# Mutating an antibody Fv against a chorismate mutase

The starting design was an antibody Fv whose heavy and light variable domains lay against helices and loops of chorismate mutase from Rufibacter. All structures and outcomes here were computed, not measured, so the predicted effects on binding may be mistaken.

Target sequence: MKPRFFLPILFLLFSKSLCFSQSPQTPDTRSETIAREMLNKLELSEMHYIKIKAILDARITKSNEVIKQYSDDPLLLKEVIAQLQNECDKAIIAVLPKKAASKYYKHNFDLSSLNFISSK

Starting design: VH: QVQLQQSGPEDVKPGASVKISCKASGYTFSDENVDANWVKQSPGKGLEWLAHIDVLVFELYNPSLKSRATLTVDKSSSTVYLELRSLTSEDSSVYYCARNEEGDDSYVLGYWGQGTTVTVSS VL: DIVMTQTPSSLPVSLGDQASISCRSSQSLSNSHGHNDLEWYLQKPGQSPKLLIYKTSNRASGVPDRFSGSGSGTDFTLKISRVEAEDLGIYYCFQWSFFQMTFGAGTKLELK

Modelled complex:
Amino acid sequence: MKPRFFLPILFLLFSKSLCFSQSPQTPDTRSETIAREMLNKLELSEMHYIKIKAILDARITKSNEVIKQYSDDPLLLKEVIAQLQNECDKAIIAVLPKKAASKYYKHNFDLSSLNFISSK
Amino acid sequence: QVQLQQSGPEDVKPGASVKISCKASGYTFSDENVDANWVKQSPGKGLEWLAHIDVLVFELYNPSLKSRATLTVDKSSSTVYLELRSLTSEDSSVYYCARNEEGDDSYVLGYWGQGTTVTVSS
Amino acid sequence: DIVMTQTPSSLPVSLGDQASISCRSSQSLSNSHGHNDLEWYLQKPGQSPKLLIYKTSNRASGVPDRFSGSGSGTDFTLKISRVEAEDLGIYYCFQWSFFQMTFGAGTKLELK
Repeated sequence: MKPRFFLPILFLLFSKSLCFSQSPQTPDTRSETIAREMLNKLELSEMHYIKIKAILDARITKSNEVIKQYSDDPLLLKEVIAQLQNECDKAIIAVLPKKAASKYYKHNFDLSSLNFISSK
Repeated sequence: QVQLQQSGPEDVKPGASVKISCKASGYTFSDENVDANWVKQSPGKGLEWLAHIDVLVFELYNPSLKSRATLTVDKSSSTVYLELRSLTSEDSSVYYCARNEEGDDSYVLGYWGQGTTVTVSS
Repeated sequence: DIVMTQTPSSLPVSLGDQASISCRSSQSLSNSHGHNDLEWYLQKPGQSPKLLIYKTSNRASGVPDRFSGSGSGTDFTLKISRVEAEDLGIYYCFQWSFFQMTFGAGTKLELK
């Protein structure tokens, strides 16, 4: 009998203080690319872009942890990644304006590139 | 009909802390997300954005606060708090809370509190 | 850091005049897709600020059509076609870009 880990819905919630003076960014550009696509297709403001990018960055961090933790159990890894994607979609929808939120799934945004550890 | 009600005036000494509140009433924002901003207005000066909180995402602080500020939220009361520590006379100001007015595609400060006057005097 | 420069700092008018207020940013506010998230707020004496214009040219609900916003990139303008007494106060431009939220220093619209 294998133990199963249930990802808490709040694991994507984080409060971090960000300063206006930014340190140099690491070169993982996936979150920027996806957030810009969402901004364009949903016609969002820069504040929404910033929030969506932060959610995607947290998703990347958690995907890296999950892939390392479940590398020996491909079926469980697939389930956990699917749950992670669903929670990510819900977090994005929660910060969108109502009109954009109602159209989110119609655009079929492809987040599957986040299911892999970056080769950088 | 939406109102942001802030806590009353504060008279404090240099080096003290103050915690000001901003309560939303008249309708409820989404139960899953609270989003708020704090804006400072010093005597004879303009508006200065201080801080932003989104409970699902992050907190942002203006570097001018020099890490002296903390935002907290009580979701059950729809109340946001700004704590300012190590106060100096430069902190004597009116402090406004402002929140996003839900729109189709924009983020705007459509709801403002009445302001809280903080006076730091020797 | 993005600096927002408003001119003039004070604008004396007579009622019925046209008024024009300039806001210039130190960096282009156009994002990679042409949007400019510039806003205008009015603060009347003894009151909290009130949103007038968002996304450069869109009037907020309840704002009269004598208010118009224009501009792009670094240069933005708020115009009032016929100033009324209720329009007196301090006007602020405001931007949301690049993890920076910046107000202009304000323009006081006042009677001559």

Residues are numbered sequentially along each chain, without an antibody numbering scheme. Antibody residues are labelled heavy or light, and all others belong to the target.

In the starting model, heavy Asp35 and Asp54 formed salt bridges with Lys51. Heavy Val57, Phe58 and Tyr107, together with light Trp96 and Phe99, covered the surrounding helical surface of Met47, Ile50, Ala54 and Ile55. CDR-L1 made polar contacts with Asn40 and Glu46, while CDR-H2 and the nearby framework followed the segment from Ser15 to Phe20. Each trial was compared with the best design up to that point, called the working design.

## Trial 1: light His33 to Ser

Light His33, in CDR-L1, lay against Leu39 and Asn40 and hydrogen-bonded to the latter. With serine in its place, predicted binding was unchanged, and the mutation was not kept.

Serine no longer reached Leu39 but stayed against Asn40, with a hydrogen bond involving the backbone. Such bonds depend little on side-chain size, which may explain why the ring was dispensable.

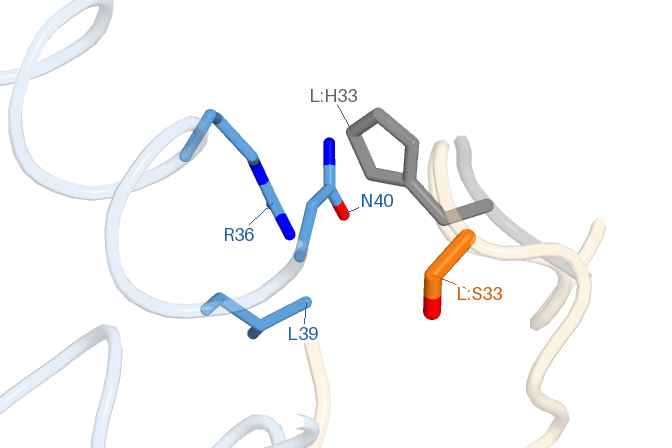
Light His33 to Ser is shown beside Arg36, Leu39 and Asn40, with the old side chain gray, the new one orange and target residues blue. Here and below, any dashes link polar atoms that lie close in one sampled model; the description keeps to bonds found in a majority of the models.

## Trial 2: heavy Tyr61 to Thr and light Asp37 to His

Heavy Tyr61 touched Ser17, while light Asp37 rested on Ser45 and hydrogen-bonded to the backbone of Glu46. The double mutant was predicted to bind far worse and was discarded.

It could not be placed reliably on the target, so its contacts were unknown. Threonine lacks the reach of tyrosine, and histidine is a bulky substitute for a small carboxylate, but either mutation or both could have been responsible.

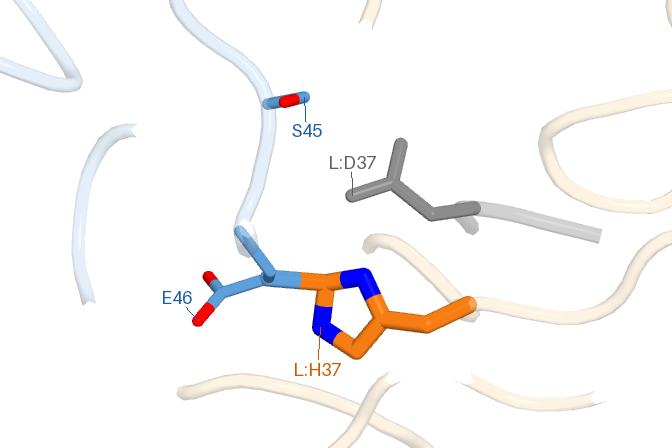
Light Asp37 to His is shown with Ser45 and Glu46.

## Trial 3: light Phe99 to Tyr

Light Phe99, in CDR-L3, leaned on Ile50. Changing it to tyrosine was expected to enhance affinity, and this variant became the working design.

Tyrosine kept Ile50 and also reached Leu18, Gln22 and Ser23. Elsewhere, heavy Asp105 gained a main-chain hydrogen bond with Ser45. A ring tipped with a hydroxyl plausibly suited this border between nonpolar and polar surface, although no hydrogen bond from the hydroxyl was seen.

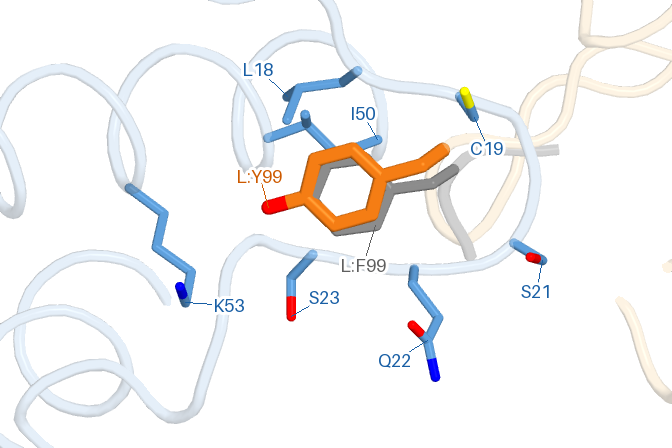
Light Phe99 to Tyr is shown among target residues including Leu18, Gln22, Ser23 and Ile50.

## Trial 4: heavy Leu60 to Asn and heavy Glu102 to Asp

Heavy Leu60 contacted Leu18, and heavy Glu102, in CDR-H3, touched Pro97 and hydrogen-bonded to the backbone of Lys98. Together, the mutations came out far behind in the prediction, and neither was retained.

No dependable model of the complex emerged. Asparagine would put a polar group against a leucine, and the shorter aspartate might fall short of Lys98, but the trial could not separate these possibilities.

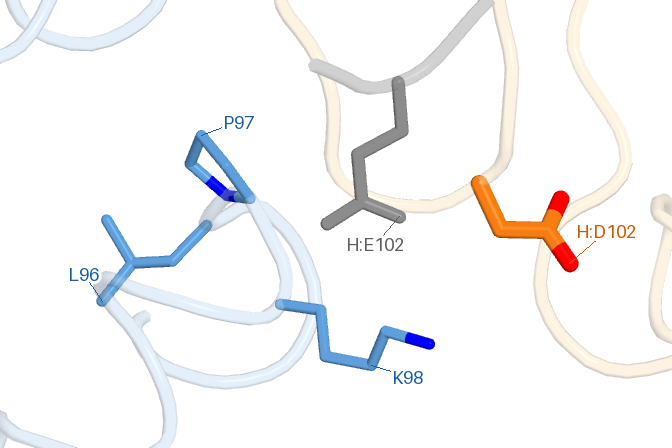
Heavy Glu102 to Asp is shown near Leu96, Pro97 and Lys98, with the variant laid onto the earlier design's pose.

## Trial 5: light Asp37 to Glu

Light Asp37, which touched Ser45 and bonded to the Glu46 backbone, was lengthened to glutamate. The prediction showed no appreciable difference, so aspartate stayed.

Glutamate lay against both target residues but lost the hydrogen bond, and the bond between heavy Asp105 and Ser45 also disappeared. Either the added contact compensated, or these bonds contributed little.

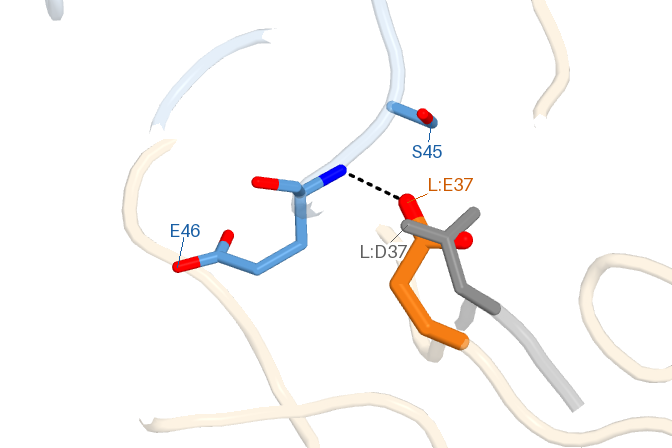
Light Asp37 to Glu is shown next to Ser45 and Glu46.

## Trial 6: light His33 to Asn and light Met101 to Phe

Light His33 contacted Leu39 and Asn40, and light Met101, in CDR-L3, touched Phe20. This pair of mutations was predicted to strengthen binding, and both entered the working design.

Light Asn33 remained against Asn40. Light Phe101 kept Phe20 and extended to Met47 and Ile50, while heavy Asp105 lost its bond to Ser45. A broad aromatic ring meeting a nonpolar helical face offered a plausible explanation, though neither mutation was tested alone.

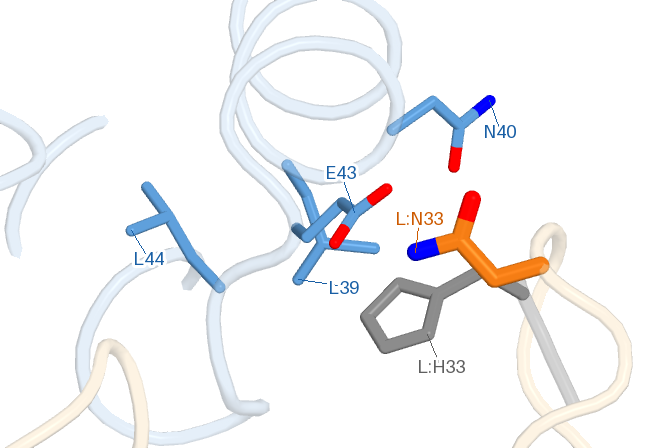
Light His33 to Asn is shown with Leu39, Asn40, Glu43 and Leu44.

## Trial 7: light Tyr99 to Leu

Light Tyr99 now touched Ser23, Pro24 and Ile50. Leucine at this position reduced predicted binding, so tyrosine was retained.

Leucine reached only Ile50. Heavy Trp49 also left Phe20, and heavy Glu59 lost main-chain hydrogen bonds to Lys16 and Leu18. New bonds from heavy His52 to Lys51 and from light Asn33 to the Leu39 backbone evidently did not compensate. A shorter, wholly nonpolar side chain may have been a poorer neighbor for the partly polar segment around Ser23.

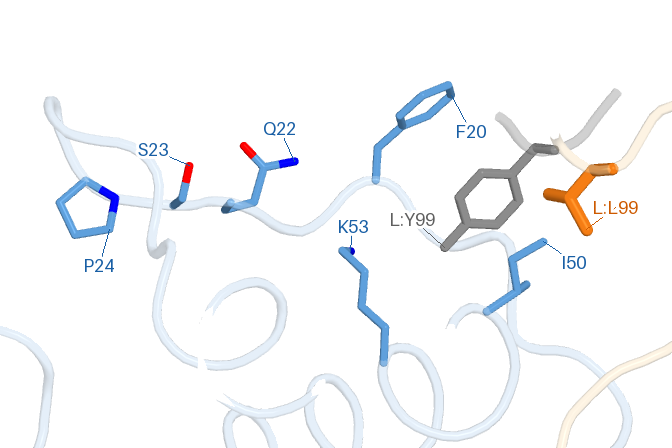
Light Tyr99 to Leu is shown among target residues including Ser23, Pro24 and Ile50.

## Trial 8: light Asn31 to Leu

Light Asn31 only grazed Leu39 in the working design. Its leucine variant came out level in the prediction and was set aside.

Leucine contacted Glu46, and heavy Glu59 replaced heavy Tyr61 against Ser17. A hydrocarbon side chain probably had little to gain beside a charged glutamate.

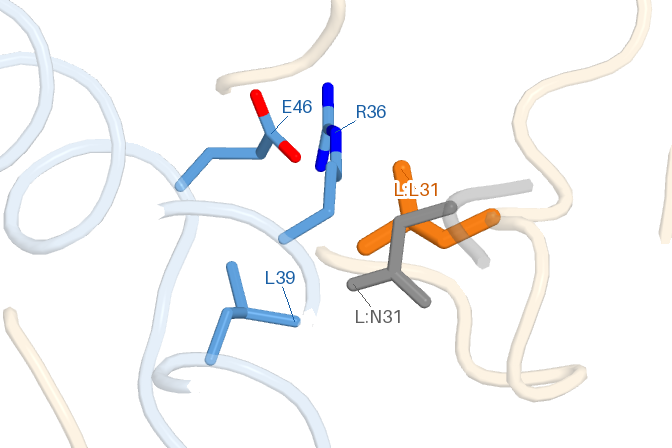
Light Asn31 to Leu is shown near Arg36, Leu39 and Glu46.

## Trial 9: heavy Asp104 to Tyr

Heavy Asp104, in CDR-H3, made only marginal contact with Pro97. The tyrosine variant was predicted to bind better and became the working design.

Tyrosine, too, merely brushed Pro97. Farther away, light Asn31 gained contact with Glu46 and light Asn33 with Leu39, while heavy Tyr61 left Ser17 and light Tyr99 left Ser23. The contacts did not explain the gain. An indirect effect on the shape or charge of this acidic CDR was possible.

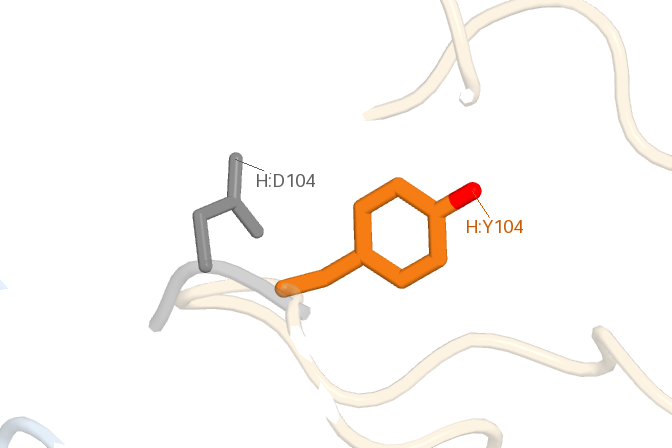
Heavy Asp104 to Tyr is shown, with no target residue close enough to be drawn.

## Trial 10: heavy Leu60 to Val

By this stage, heavy Leu60 was only in light contact with Leu18. Valine was expected to reduce affinity sharply, and leucine stayed.

The Fv shifted on the target, bringing valine against Pro3. Heavy His52 lost Met47 and Lys51, and heavy Tyr107 lost its backbone hydrogen bond to Ser45. Valine branches closer to the main chain than leucine does, so it may have disturbed CDR-H2. A structural role for leucine would also fit trial 4, in which it was one of the residues replaced.

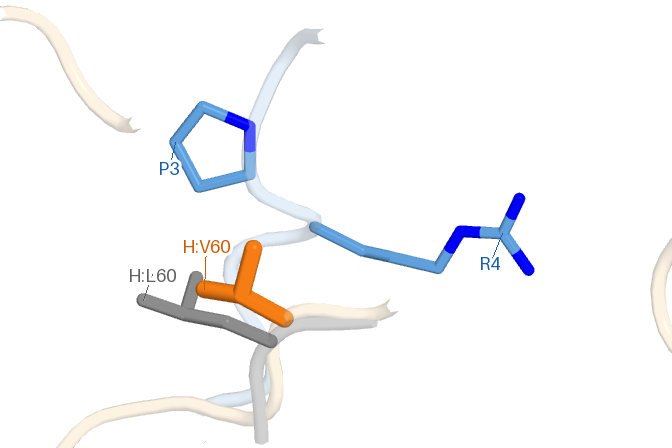
Heavy Leu60 to Val is shown near Pro3 and Arg4, with the old binder laid onto the new pose.

## Trial 11: light Phe98 to Val and light Tyr99 to Gln

Light Phe98 skimmed Gln22 and Ile50, and light Tyr99 rested on Ile50. Replacing both left predicted binding about the same, and the working design was unchanged.

Valine made no lasting contact, and glutamine scarcely reached Ile50. Light Asn31 and Asp37 lost contact with Glu46, and light Lys55 lost its bond to the Glu43 backbone. These losses did not account for the neutral result. A ring at light position 99 was apparently not essential in this context, perhaps because glutamine, like tyrosine, has a polar tip.

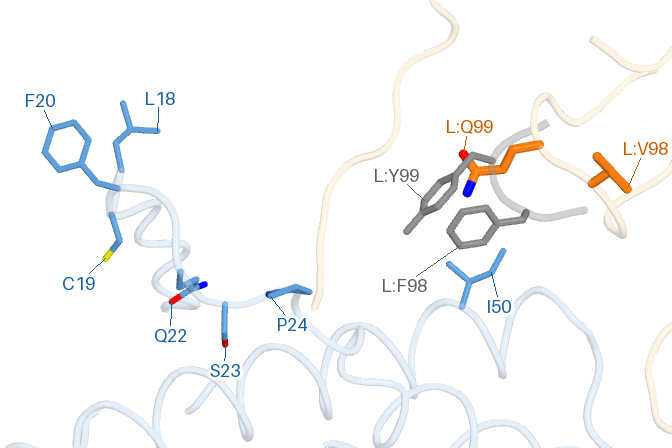
Light Phe98 to Val and Tyr99 to Gln are shown among target residues including Gln22, Ser23 and Ile50.

## Trial 12: heavy Glu102 to Phe and heavy Gly103 to Asp

Heavy Glu102 lay against Lys98, while heavy Gly103 had no persistent contact with the target. The double mutant came out ahead in the prediction and was carried forward.

Phenylalanine settled against Val95 and Leu96 and made a main-chain hydrogen bond with Lys98, whose side chain formed a salt bridge with the new aspartate. Heavy His52 gained a hydrogen bond to Lys51, although light Asn31 and Asp37 lost side-by-side contact with Glu46. The pair seemed to divide the work, with a ring covering nonpolar residues and an acid meeting the lysine, but their separate contributions were unknown.

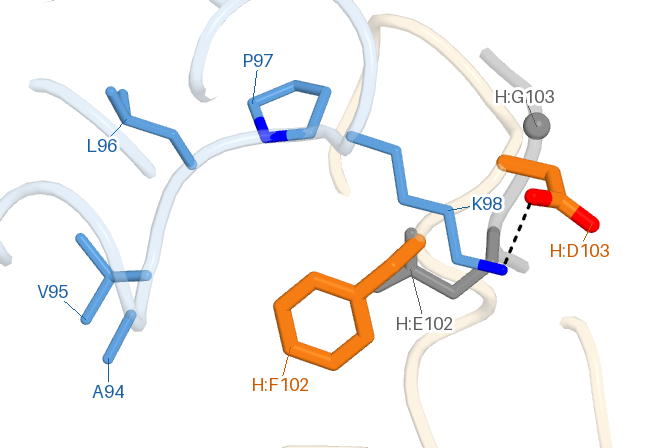
Heavy Glu102 to Phe and Gly103 to Asp are shown beside the target stretch from Ala94 to Lys98.

## Trial 13: heavy Thr28 to Ser and light Gln100 to Leu

Neither heavy Thr28 nor light Gln100 consistently touched the target in the working design. Mutating them had no clear effect on predicted affinity, and they were left as before.

The replacements also stayed out of contact, which probably explained the result. The pose nevertheless moved, with light Asn31 regaining Glu46 and light Tyr99 leaving Ile50.

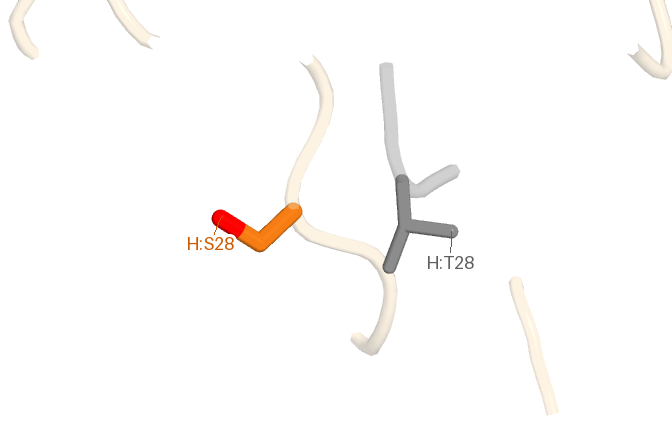
Heavy Thr28 to Ser is shown, with no target residue near enough to appear.

## Trial 14: light His35 to Ser

Light His35 sat against Glu43. The serine variant was predicted to bind about equally well and was not adopted.

Serine lost Glu43 and only glanced against Leu44, suggesting that the histidine contact had added little.

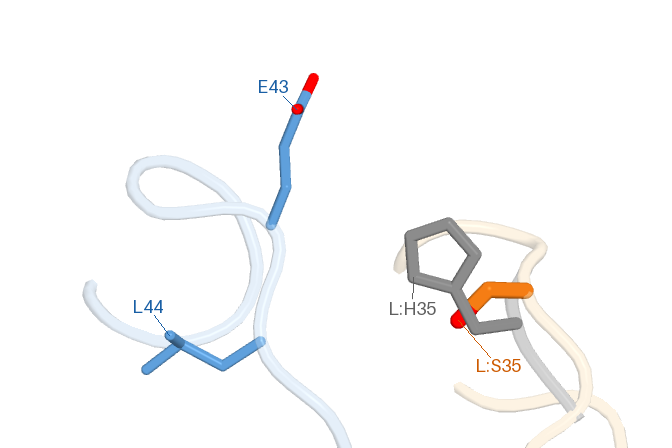
Light His35 to Ser is shown with Glu43 and Leu44.

## The final design

The best design was that of trial 12. It combined light Phe99 to Tyr, His33 to Asn and Met101 to Phe with heavy Asp104 to Tyr, Glu102 to Phe and Gly103 to Asp. It was predicted to bind far better than the starting design, and its interface was modelled with confidence.

Final design: VH: QVQLQQSGPEDVKPGASVKISCKASGYTFSDENVDANWVKQSPGKGLEWLAHIDVLVFELYNPSLKSRATLTVDKSSSTVYLELRSLTSEDSSVYYCARNEFDYDSYVLGYWGQGTTVTVSS VL: DIVMTQTPSSLPVSLGDQASISCRSSQSLSNSNGHNDLEWYLQKPGQSPKLLIYKTSNRASGVPDRFSGSGSGTDFTLKISRVEAEDLGIYYCFQWSFYQFTFGAGTKLELK

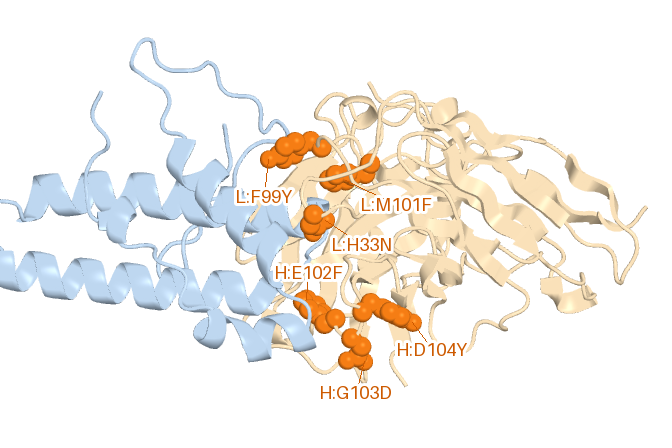
The whole final complex is shown with the target pale blue, the binder pale orange and the side chains that differ from the start as orange spheres.

## What the predictions favored

At the center, the predictions favored acids facing Lys51, supplied by heavy Asp35 and Asp54 and supported by a hydrogen bond from heavy His52. The surrounding Met47, Ile50, Ala54 and Ile55 were covered by nonpolar and aromatic side chains: heavy Val57, Phe58 and Tyr107, and light Trp96, Tyr99 and Phe101. Of these positions, only light 99 and 101 were varied. A second patch favored a similar pairing, with heavy Phe102 against Val95 and Leu96 and heavy Asp103 opposite Lys98.

From Leu39 to Glu46, the target offered hydrogen bonds, many through its backbone, to light Ser32, Asn33, Asp37 and Lys55. Polar residues suited this stretch, although several substitutions in CDR-L1 made little predicted difference.

The predictions argued against valine at heavy position 60 and leucine at light position 99. They also strongly disfavored heavy Thr61 with light His37, and heavy Asn60 with heavy Asp102, though only as pairs. Sparse contact was no guarantee that a residue could be freely replaced: heavy Leu60 hardly met the target, yet changing it alone caused a large predicted loss of binding.